# Swapping antibody residues against a winged helix-turn-helix domain-containing protein

The target is a winged helix-turn-helix domain-containing protein: MAHFKRLNEKPMVKLILEHLKNGKSITSIEANALWRCRSLSRRICDIEKLGYKVARDNREDVTGQTYTRYSLVADPS

The starting antibody Fv, each chain numbered sequentially: VH: QVQLVQSGAEVKKPGSSVKVSCKASGGTILYHLVSWVRQAPGQGLEWMGGIVPMLDTINYAQKFQGRVTITADESTSTAYMELSSLRSEDTAVYYCARVKNLVRLGFTIWGQGTMVTVSS VL: DIQMTQSPSTLSASVGDRVTITCRASRDVYRRLAWYQQKPGKAPKLLIYLASSLESGVPSRFSGSGSGTEFTLTISSLQPDDFATYYCQQNREDETWTFGGGTKVEIK

Co-folded model of the target and the binder:
């Protein structure tokens, strides 16, 4: 039976959200390695639609290619 | 503007079940916590449980665990609450309510309420 | 489940009075505390979230305070529109949620 993207999206959003809520950051390569996540940016959008604020830290690898490290913005006090 | 529209009033016999619907118009329930809250005549508010469709998370109040089932249909933007083994004490108005988001957990949007009467 | 005890159950007050309603939780709710107003035949209306934050469109005479297990809703100068029943609610993320028993504010 074919997998629907919505069904795969829900387990992935939950996994990424719990990772971020535990104070950990994530990149697309890391998410693919951990959970075979194919579109981290879409899952981050889902997390933002839930109401969470996500910080983006743009970096370069050793080849000069850019990537983004995502982390959860802590609640203001 | 998002509105929550509930199914109509029901009269039920003891021992039967009731299923109340809550349709969001003008918006979605996918990214929101939707809860069910009941109020018996002349009494206070009682939280029964809630669902976050995007996360597939469901919580039930201990009092209703085993008798209540909360579900959602994302394609119709509709939440459902089913309460089984009805007793006269279950006579109440049943509200659905939605939070703005998971960071700010107050019920900002409420349905109109559904009166469920359990009588023999 | 966290028990919420609300007091008083009924109070009588006059327009212009300062009204204070208290709510006590059986365990720490980490300021995940909301206050609602309800008038007969209507759904509740959110007034305060996160213990002290005023919901948009709610008059500034309403305020909330407290932390841990003790919380208060204050109406600084009661208006005719404020005669209603008030409920606190804990919404701690890792818990099931509970309402207080309600406080009916009646005209004296």
């Amino acid at each position: 039976m074919a997998h629907f993207k919505r069904l795969n999206e829900k387990p992935m959003v939950k996994l990424i959200l719990e990772h971020l809520k535990n104070g950990k950051s994530i990149t697309s390569i890391e998410a693919n390695a951990l959970w075979r996540c194919r579109s981290l940016s879409r899952r981050i959008c889902d997390i933002e639609k839930l109401g969470y604020k996500v910080a983006r830290d743009n970096r370069e690898d050793v080849t000069g290619q850019t990537y983004t490290r995502y982390s959860l913005v802590a609640d203001p006090s | 503007q998002v509105q929550l529209v509930q199914s109509g009033a029901e009269v039920k016999k003891p021992g039967s079940s009731v299923k109340v619907s809550c349709k969001a118009s003008g918006g979605t329930i996918l990214y929101h916590l939707v809860s069910w809250v009941r109020q018996a005549p002349g009494q206070g508010l009682e939280w029964m449980g809630g669902i976050v469709p995007m996360l597939d998370t469901i919580n039930y109040a201990q009092k209703f665990q085993g008798r209540v089932t909360i579900t959602a249909d994302e394609s119709t933007s509709t939440a459902y609450m089913e309460l089984s083994s009805l007793r006269s004490e279950d006579t109440a108005v049943y509200y659905c309510a939605r939070v703005k988001n998971l960071v700010r957990l107050g019920f900002t949007i409420w349905g109109q309420g559904t009166m469920v009467t359990v009588s023999s | 489940d966290i028990q919420m005890t609300q007091s008083p159950s009924t109070l009588s007050a006059s327009v212009g009075d300062r009204v204070t309603i208290t709510c006590r939780a059986s365990r720490d709710v980490y300021r995940r505390l909301a206050w609602y107003q309800q008038k007969p035949g209507k759904a509740p209306k959110l007034l305060i979230y996160l213990a002290s934050s005023l919901e948009s469109g709610v008059p500034s005479r309403f305020s909330g305070s407290g932390s841990g297990t003790e919380f208060t809703l204050t109406i600084s100068s009661l208006q005719p529109d404020d005669f209603a029943t008030y409920y606190c609610q804990q919404n701690r993320e890792d818990e099931t949620w509970t309402f207080g028993g309600g406080t009916k504010v009646e005209i004296k």

All structures and outcomes here are computed, and none is measured in an experiment.

## Heavy-chain Tyr31 to Ile and Pro53 to Lys

The first candidate swaps heavy-chain tyrosine 31 to isoleucine and proline 53 to lysine, and comes out behind in the prediction. In CDR-H1, Tyr31 hydrogen-bonds to the target's Asp46 and rests against Asp46, Lys49 and Leu50, all in a helix. Isoleucine, shorter and without a hydroxyl, reaches only Lys49. In CDR-H2, position 53 loses its backbone hydrogen bond to target Lys10. Either loss could matter.

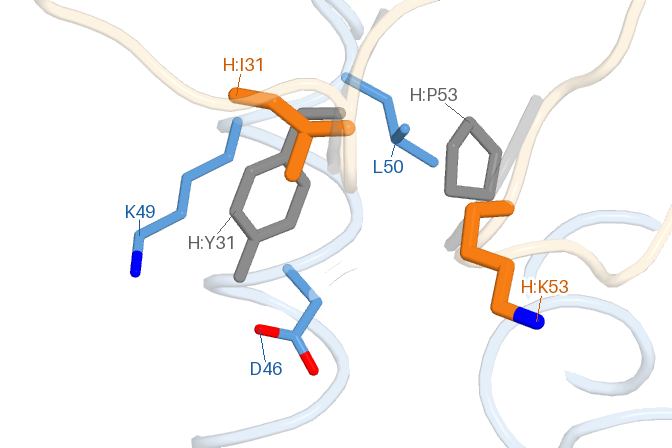
Heavy-chain Tyr31 to Ile and Pro53 to Lys near target Asp46, Lys49 and Leu50, with old side chains gray, new ones orange and target residues blue. Dashes in these pictures mark polar contacts in a single prediction; a bond that most other predictions lack is treated as absent in the text.

## Heavy-chain Tyr31 to Asn and Val103 to Ala

With heavy-chain tyrosine 31 to asparagine and valine 103 to alanine, computed binding drops sharply. The antibody has no reliable modelled position on the target. Both swaps remove bulk, plausibly weakening the hold on the target's Asp46 helix and on Tyr52, which Val103 in CDR-H3 normally touches.

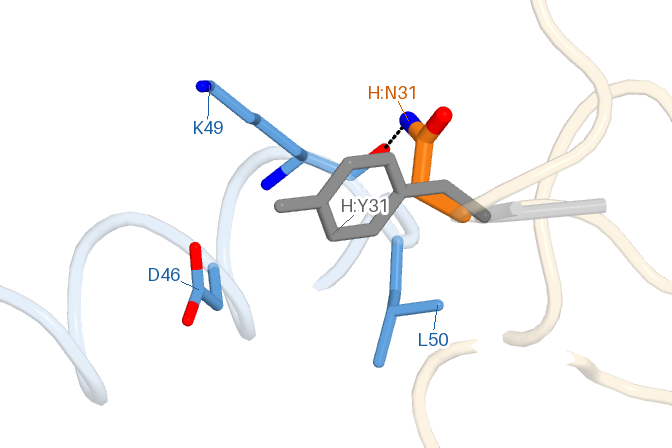
Heavy-chain Tyr31 to Asn, with target Asp46, Lys49 and Leu50.

## Heavy-chain Pro53 to Ala and Asn101 to Gln

Swapping heavy-chain proline 53 to alanine and asparagine 101 to glutamine gives a poorer predicted binder. The bond to target Lys10 disappears, and the longer glutamine loses Asn101's fit against target Gly51. Neighboring heavy-chain Leu102 stops packing against target Leu50. Light-chain Glu93 gains a hydrogen bond to target Tyr52, apparently too little to compensate.

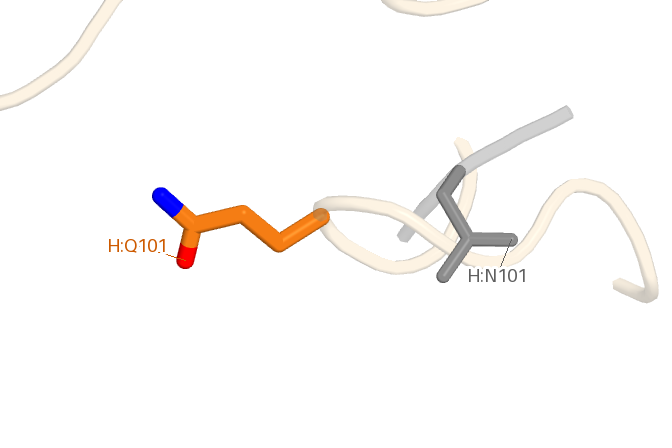
Heavy-chain Asn101 to Gln, with the old binder overlaid on the new pose and no target residue close enough to draw.

## Heavy-chain Asp56 to Asn and Leu102 to Phe

Heavy-chain aspartate 56 to asparagine, paired with leucine 102 to phenylalanine, is expected to reduce affinity. Phe102 keeps leucine's backbone hydrogen bond to target Leu50 and its packing against Leu50 and Tyr52. Asp56 only grazes target Lys10, and asparagine makes no lasting contact. These small differences explain little, though removing a negative charge near a lysine may contribute.

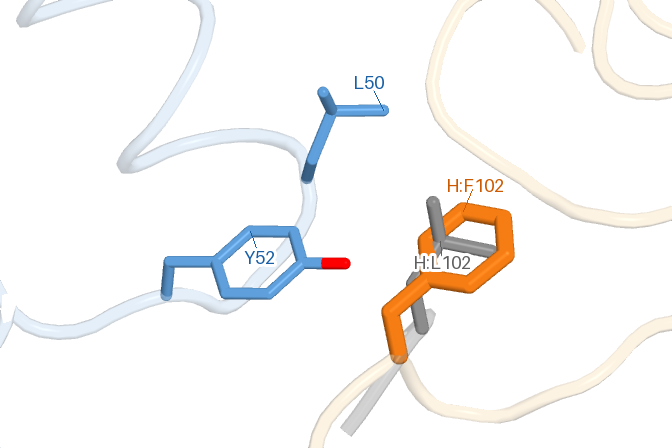
Heavy-chain Leu102 to Phe, with target Leu50 and Tyr52.

## Heavy-chain Val103 to Phe and light-chain Arg32 to Lys

Computed binding goes down with heavy-chain valine 103 to phenylalanine and light-chain arginine 32 to lysine. The ring lies against target Asp75, giving up valine's contact with Tyr52. In CDR-L1, lysine keeps the positive charge but loses arginine's salt bridge to Asp75. Trading a charged partner for a nonpolar one probably suits that aspartate poorly.

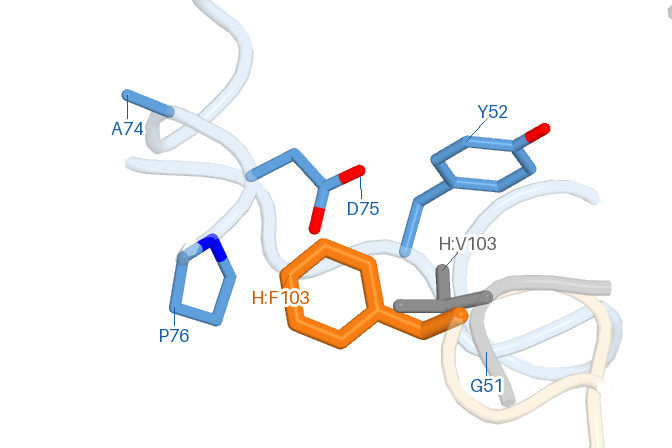
Heavy-chain Val103 to Phe, with target Gly51, Tyr52, Ala74, Asp75 and Pro76.

## Heavy-chain Asp56 to Pro and Leu102 to Trp

This candidate takes heavy-chain aspartate 56 to proline and leucine 102 to tryptophan, and falls far behind in the prediction. Its placement on the target is uncertain. Proline could distort CDR-H2, or tryptophan could crowd target Leu50 and Tyr52.

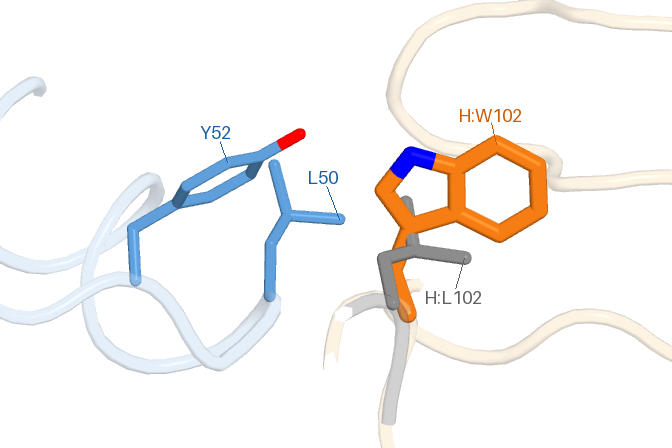
Heavy-chain Leu102 to Trp, with target Leu50 and Tyr52.

## Heavy-chain Pro53 to Leu and Leu55 to Gly

Together, heavy-chain proline 53 to leucine and leucine 55 to glycine are predicted to diminish binding greatly. No dependable bound arrangement emerges. Leu55 normally nestles among the target's helical Lys14, Leu17 and Leu50, and glycine has no side chain to cover that largely greasy patch. The starting sequence remains the best design so far.

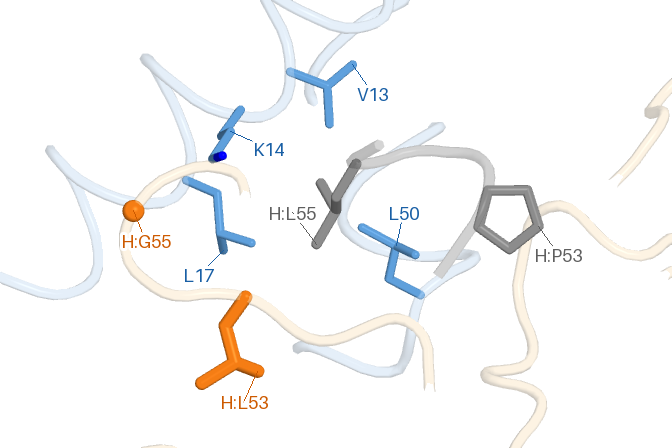
Heavy-chain Leu55 to Gly and Pro53 to Leu, overlaid on the earlier design's pose, with target Val13, Lys14, Leu17 and Leu50.

## Heavy-chain Pro53 to Leu and light-chain Asp94 to Tyr

Heavy-chain proline 53 to leucine, now with light-chain aspartate 94 to tyrosine, is predicted to boost binding. In CDR-L3, tyrosine brushes target Glu18 and Lys21, where the shorter aspartate had no stable contact. Position 53 loses its bond to target Lys10, but heavy-chain Thr57 gains one to target Lys14.

Both swaps carry forward. The Lys10 bond thus looks dispensable, and Gly55 becomes the likelier cause of the previous candidate's fall.

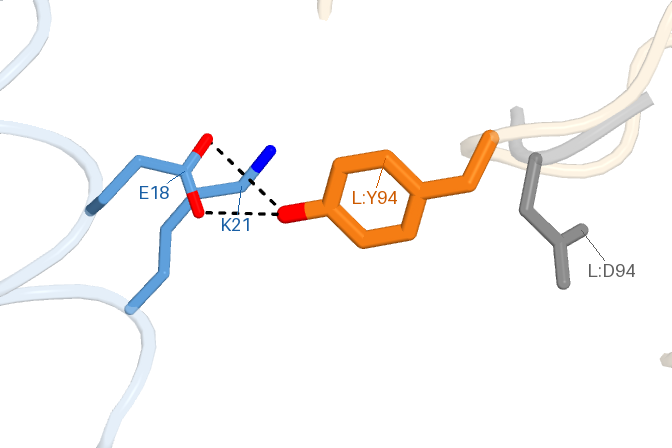
Light-chain Asp94 to Tyr, with target Glu18 and Lys21.

## Heavy-chain Tyr31 to Trp and light-chain Arg31 to Lys

Heavy-chain tyrosine 31 to tryptophan and light-chain arginine 31 to lysine make a much poorer predicted binder than the best design so far. Tryptophan still covers target Asp46, Lys49 and Leu50, but the hydrogen bond to Asp46 is gone. Lysine loses arginine's faint touch on target Pro76 and Ser77. A big ring alone may not replace tyrosine.

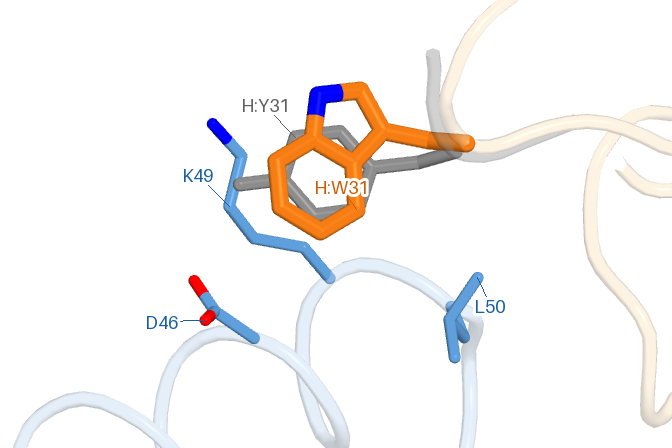
Heavy-chain Tyr31 to Trp, with target Asp46, Lys49 and Leu50.

## Heavy-chain Val99 to Thr and Lys100 to Glu

The candidate with heavy-chain valine 99 to threonine and lysine 100 to glutamate comes out ahead in the prediction. Neither CDR-H3 position holds a contact with the target before or after, so the cause is unclear. The charge reversal may suit this lysine-rich surface, or the loop may settle differently. Both swaps join the best design so far.

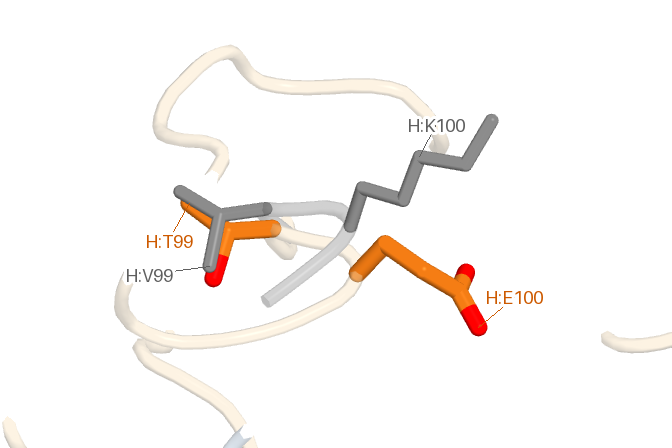
Heavy-chain Val99 to Thr and Lys100 to Glu, with no target residue close enough to draw.

## Heavy-chain Tyr31 to Phe and Leu102 to Ile

Swapping heavy-chain tyrosine 31 to phenylalanine and leucine 102 to isoleucine lowers computed binding. Both keep their packing partners, and Ile102 retains the backbone bond to target Leu50. Phenylalanine, however, lacks the hydroxyl that bonds to target Asp46, and heavy-chain Thr57 lets go of target Lys14. The missing hydrogen bonds are a plausible cause.

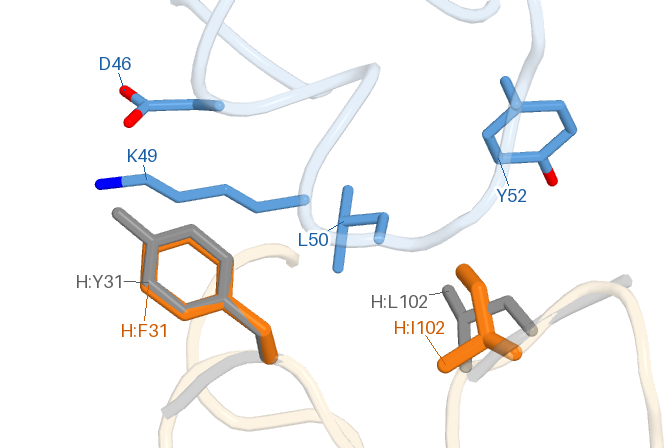
Heavy-chain Tyr31 to Phe and Leu102 to Ile, with target Asp46, Lys49, Leu50 and Tyr52.

## Heavy-chain Tyr31 to Glu and light-chain Tyr94 to Ile

Heavy-chain tyrosine 31 to glutamate plus light-chain tyrosine 94 to isoleucine is expected to reduce affinity steeply. Glutamate touches only target Lys49 and may be repelled by Asp46. Tyr94 hydrogen-bonds to target Lys21 in the best design so far, which isoleucine's side chain cannot do. Light-chain Glu93 also loses its salt bridge to Lys21, and heavy-chain Leu55 slips off target Val13.

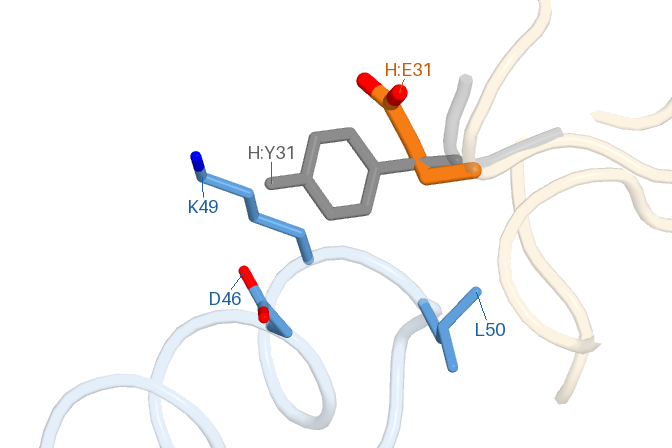
Heavy-chain Tyr31 to Glu, with target Asp46, Lys49 and Leu50.

## Heavy-chain Leu55 to Met and light-chain Tyr94 to Asp

With heavy-chain leucine 55 to methionine and light-chain tyrosine 94 back to aspartate, the design trails in the prediction. Methionine keeps target Lys14, Leu17 and Leu50 but misses Val13, perhaps for want of leucine's branch. Aspartate, despite its favorable charge, does not take over the bond to target Lys21. Heavy-chain Thr57's bond to Lys14 also goes.

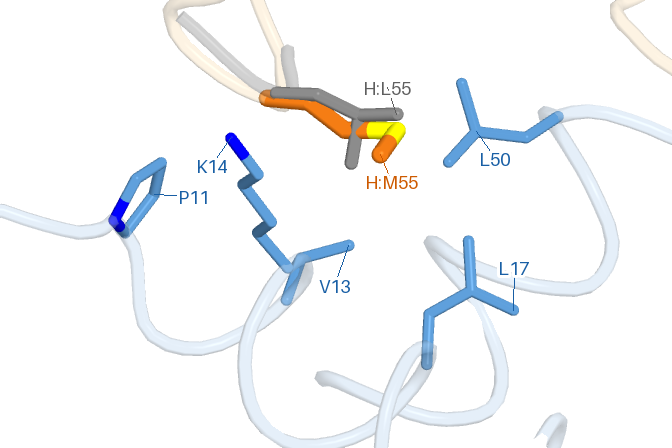
Heavy-chain Leu55 to Met, with target Pro11, Val13, Lys14, Leu17 and Leu50.

## Heavy-chain Tyr31 to Trp and Leu102 to Val

Heavy-chain tyrosine 31 to tryptophan and leucine 102 to valine send computed binding far down. Valine keeps leucine's contacts, while tryptophan again packs without bonding to target Asp46. Heavy-chain Asn101 gains target Leu50, but Leu55 loses target Val13 and Thr57 loses target Lys14. Both Trp31 candidates fare badly, which casts suspicion on tryptophan without isolating it.

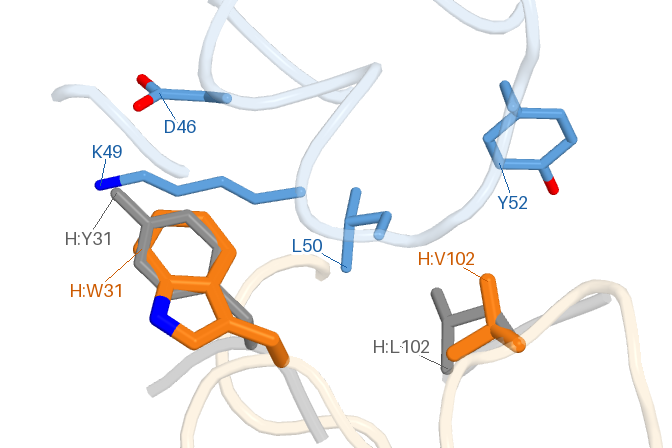
Heavy-chain Tyr31 to Trp and Leu102 to Val, with target Asp46, Lys49, Leu50 and Tyr52.

## Heavy-chain Met54 to Ile and light-chain Trp97 to Ser

Swapping heavy-chain methionine 54 to isoleucine and light-chain tryptophan 97 to serine is expected to enhance affinity. Isoleucine keeps methionine's packing against target Asp46 and Leu50 but gives up Val13. Neither residue at light-chain 97 engages the target steadily. The contacts do not explain the gain, although the less flexible isoleucine might cost less to fix in place. Both swaps are kept.

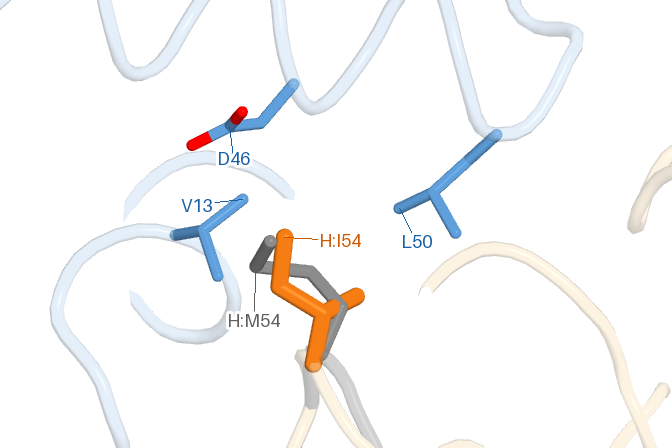
Heavy-chain Met54 to Ile, with target Val13, Asp46 and Leu50.

## The resulting design

That candidate is the best overall, a far better predicted binder than the start, with a confidently modelled interface. It carries heavy-chain Leu53, Ile54, Thr99 and Glu100, and light-chain Tyr94 and Ser97.

Its sequence: VH: QVQLVQSGAEVKKPGSSVKVSCKASGGTILYHLVSWVRQAPGQGLEWMGGIVLILDTINYAQKFQGRVTITADESTSTAYMELSSLRSEDTAVYYCARTENLVRLGFTIWGQGTMVTVSS VL: DIQMTQSPSTLSASVGDRVTITCRASRDVYRRLAWYQQKPGKAPKLLIYLASSLESGVPSRFSGSGSGTEFTLTISSLQPDDFATYYCQQNREYETSTFGGGTKVEIK

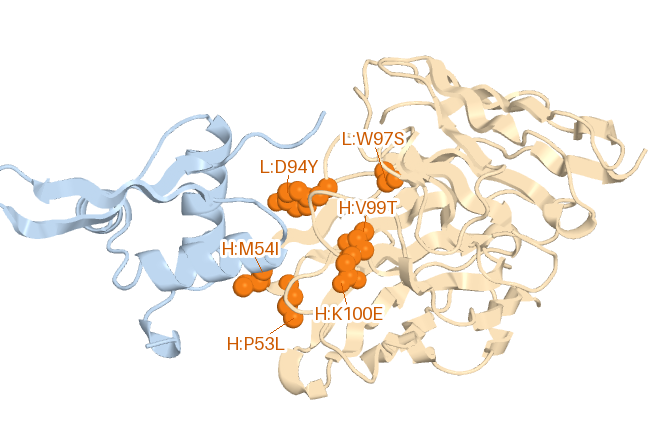
The whole final complex, target pale blue and binder pale orange, with side chains that differ from the start as orange spheres.

## What this target wants

The predictions favor surrounding target Leu50 with heavy-chain Tyr31, Ile54, Leu55 and Leu102. Position 31 appears to need both a ring and a hydroxyl for target Asp46. Leucine suits position 55, spanning the target's Val13, Lys14 and Leu17 as well, and position 102, where it bonds through its backbone to Leu50 and leans on Tyr52.

Around this core, the favored design places compact heavy-chain Asn101 and Val103 against the target's Gly51 loop, with Val103 also reaching Asp75. Heavy-chain Asp56 rests on target Pro11, Thr57 hydrogen-bonds to target Lys14, and light-chain Arg31 bonds to the backbone of target Ser77. Tyrosine is the preferred residue at light-chain 94, though its bond to target Lys21 is not among the final contacts.

The predictions argue against replacing heavy-chain Tyr31 or Leu102, stripping Leu55's side chain, or enlarging Asn101 or Val103. Every swap came in a pair, so these preferences are inferences, best supported at heavy-chain 31 and 102, where several different replacements all accompany weaker computed binding.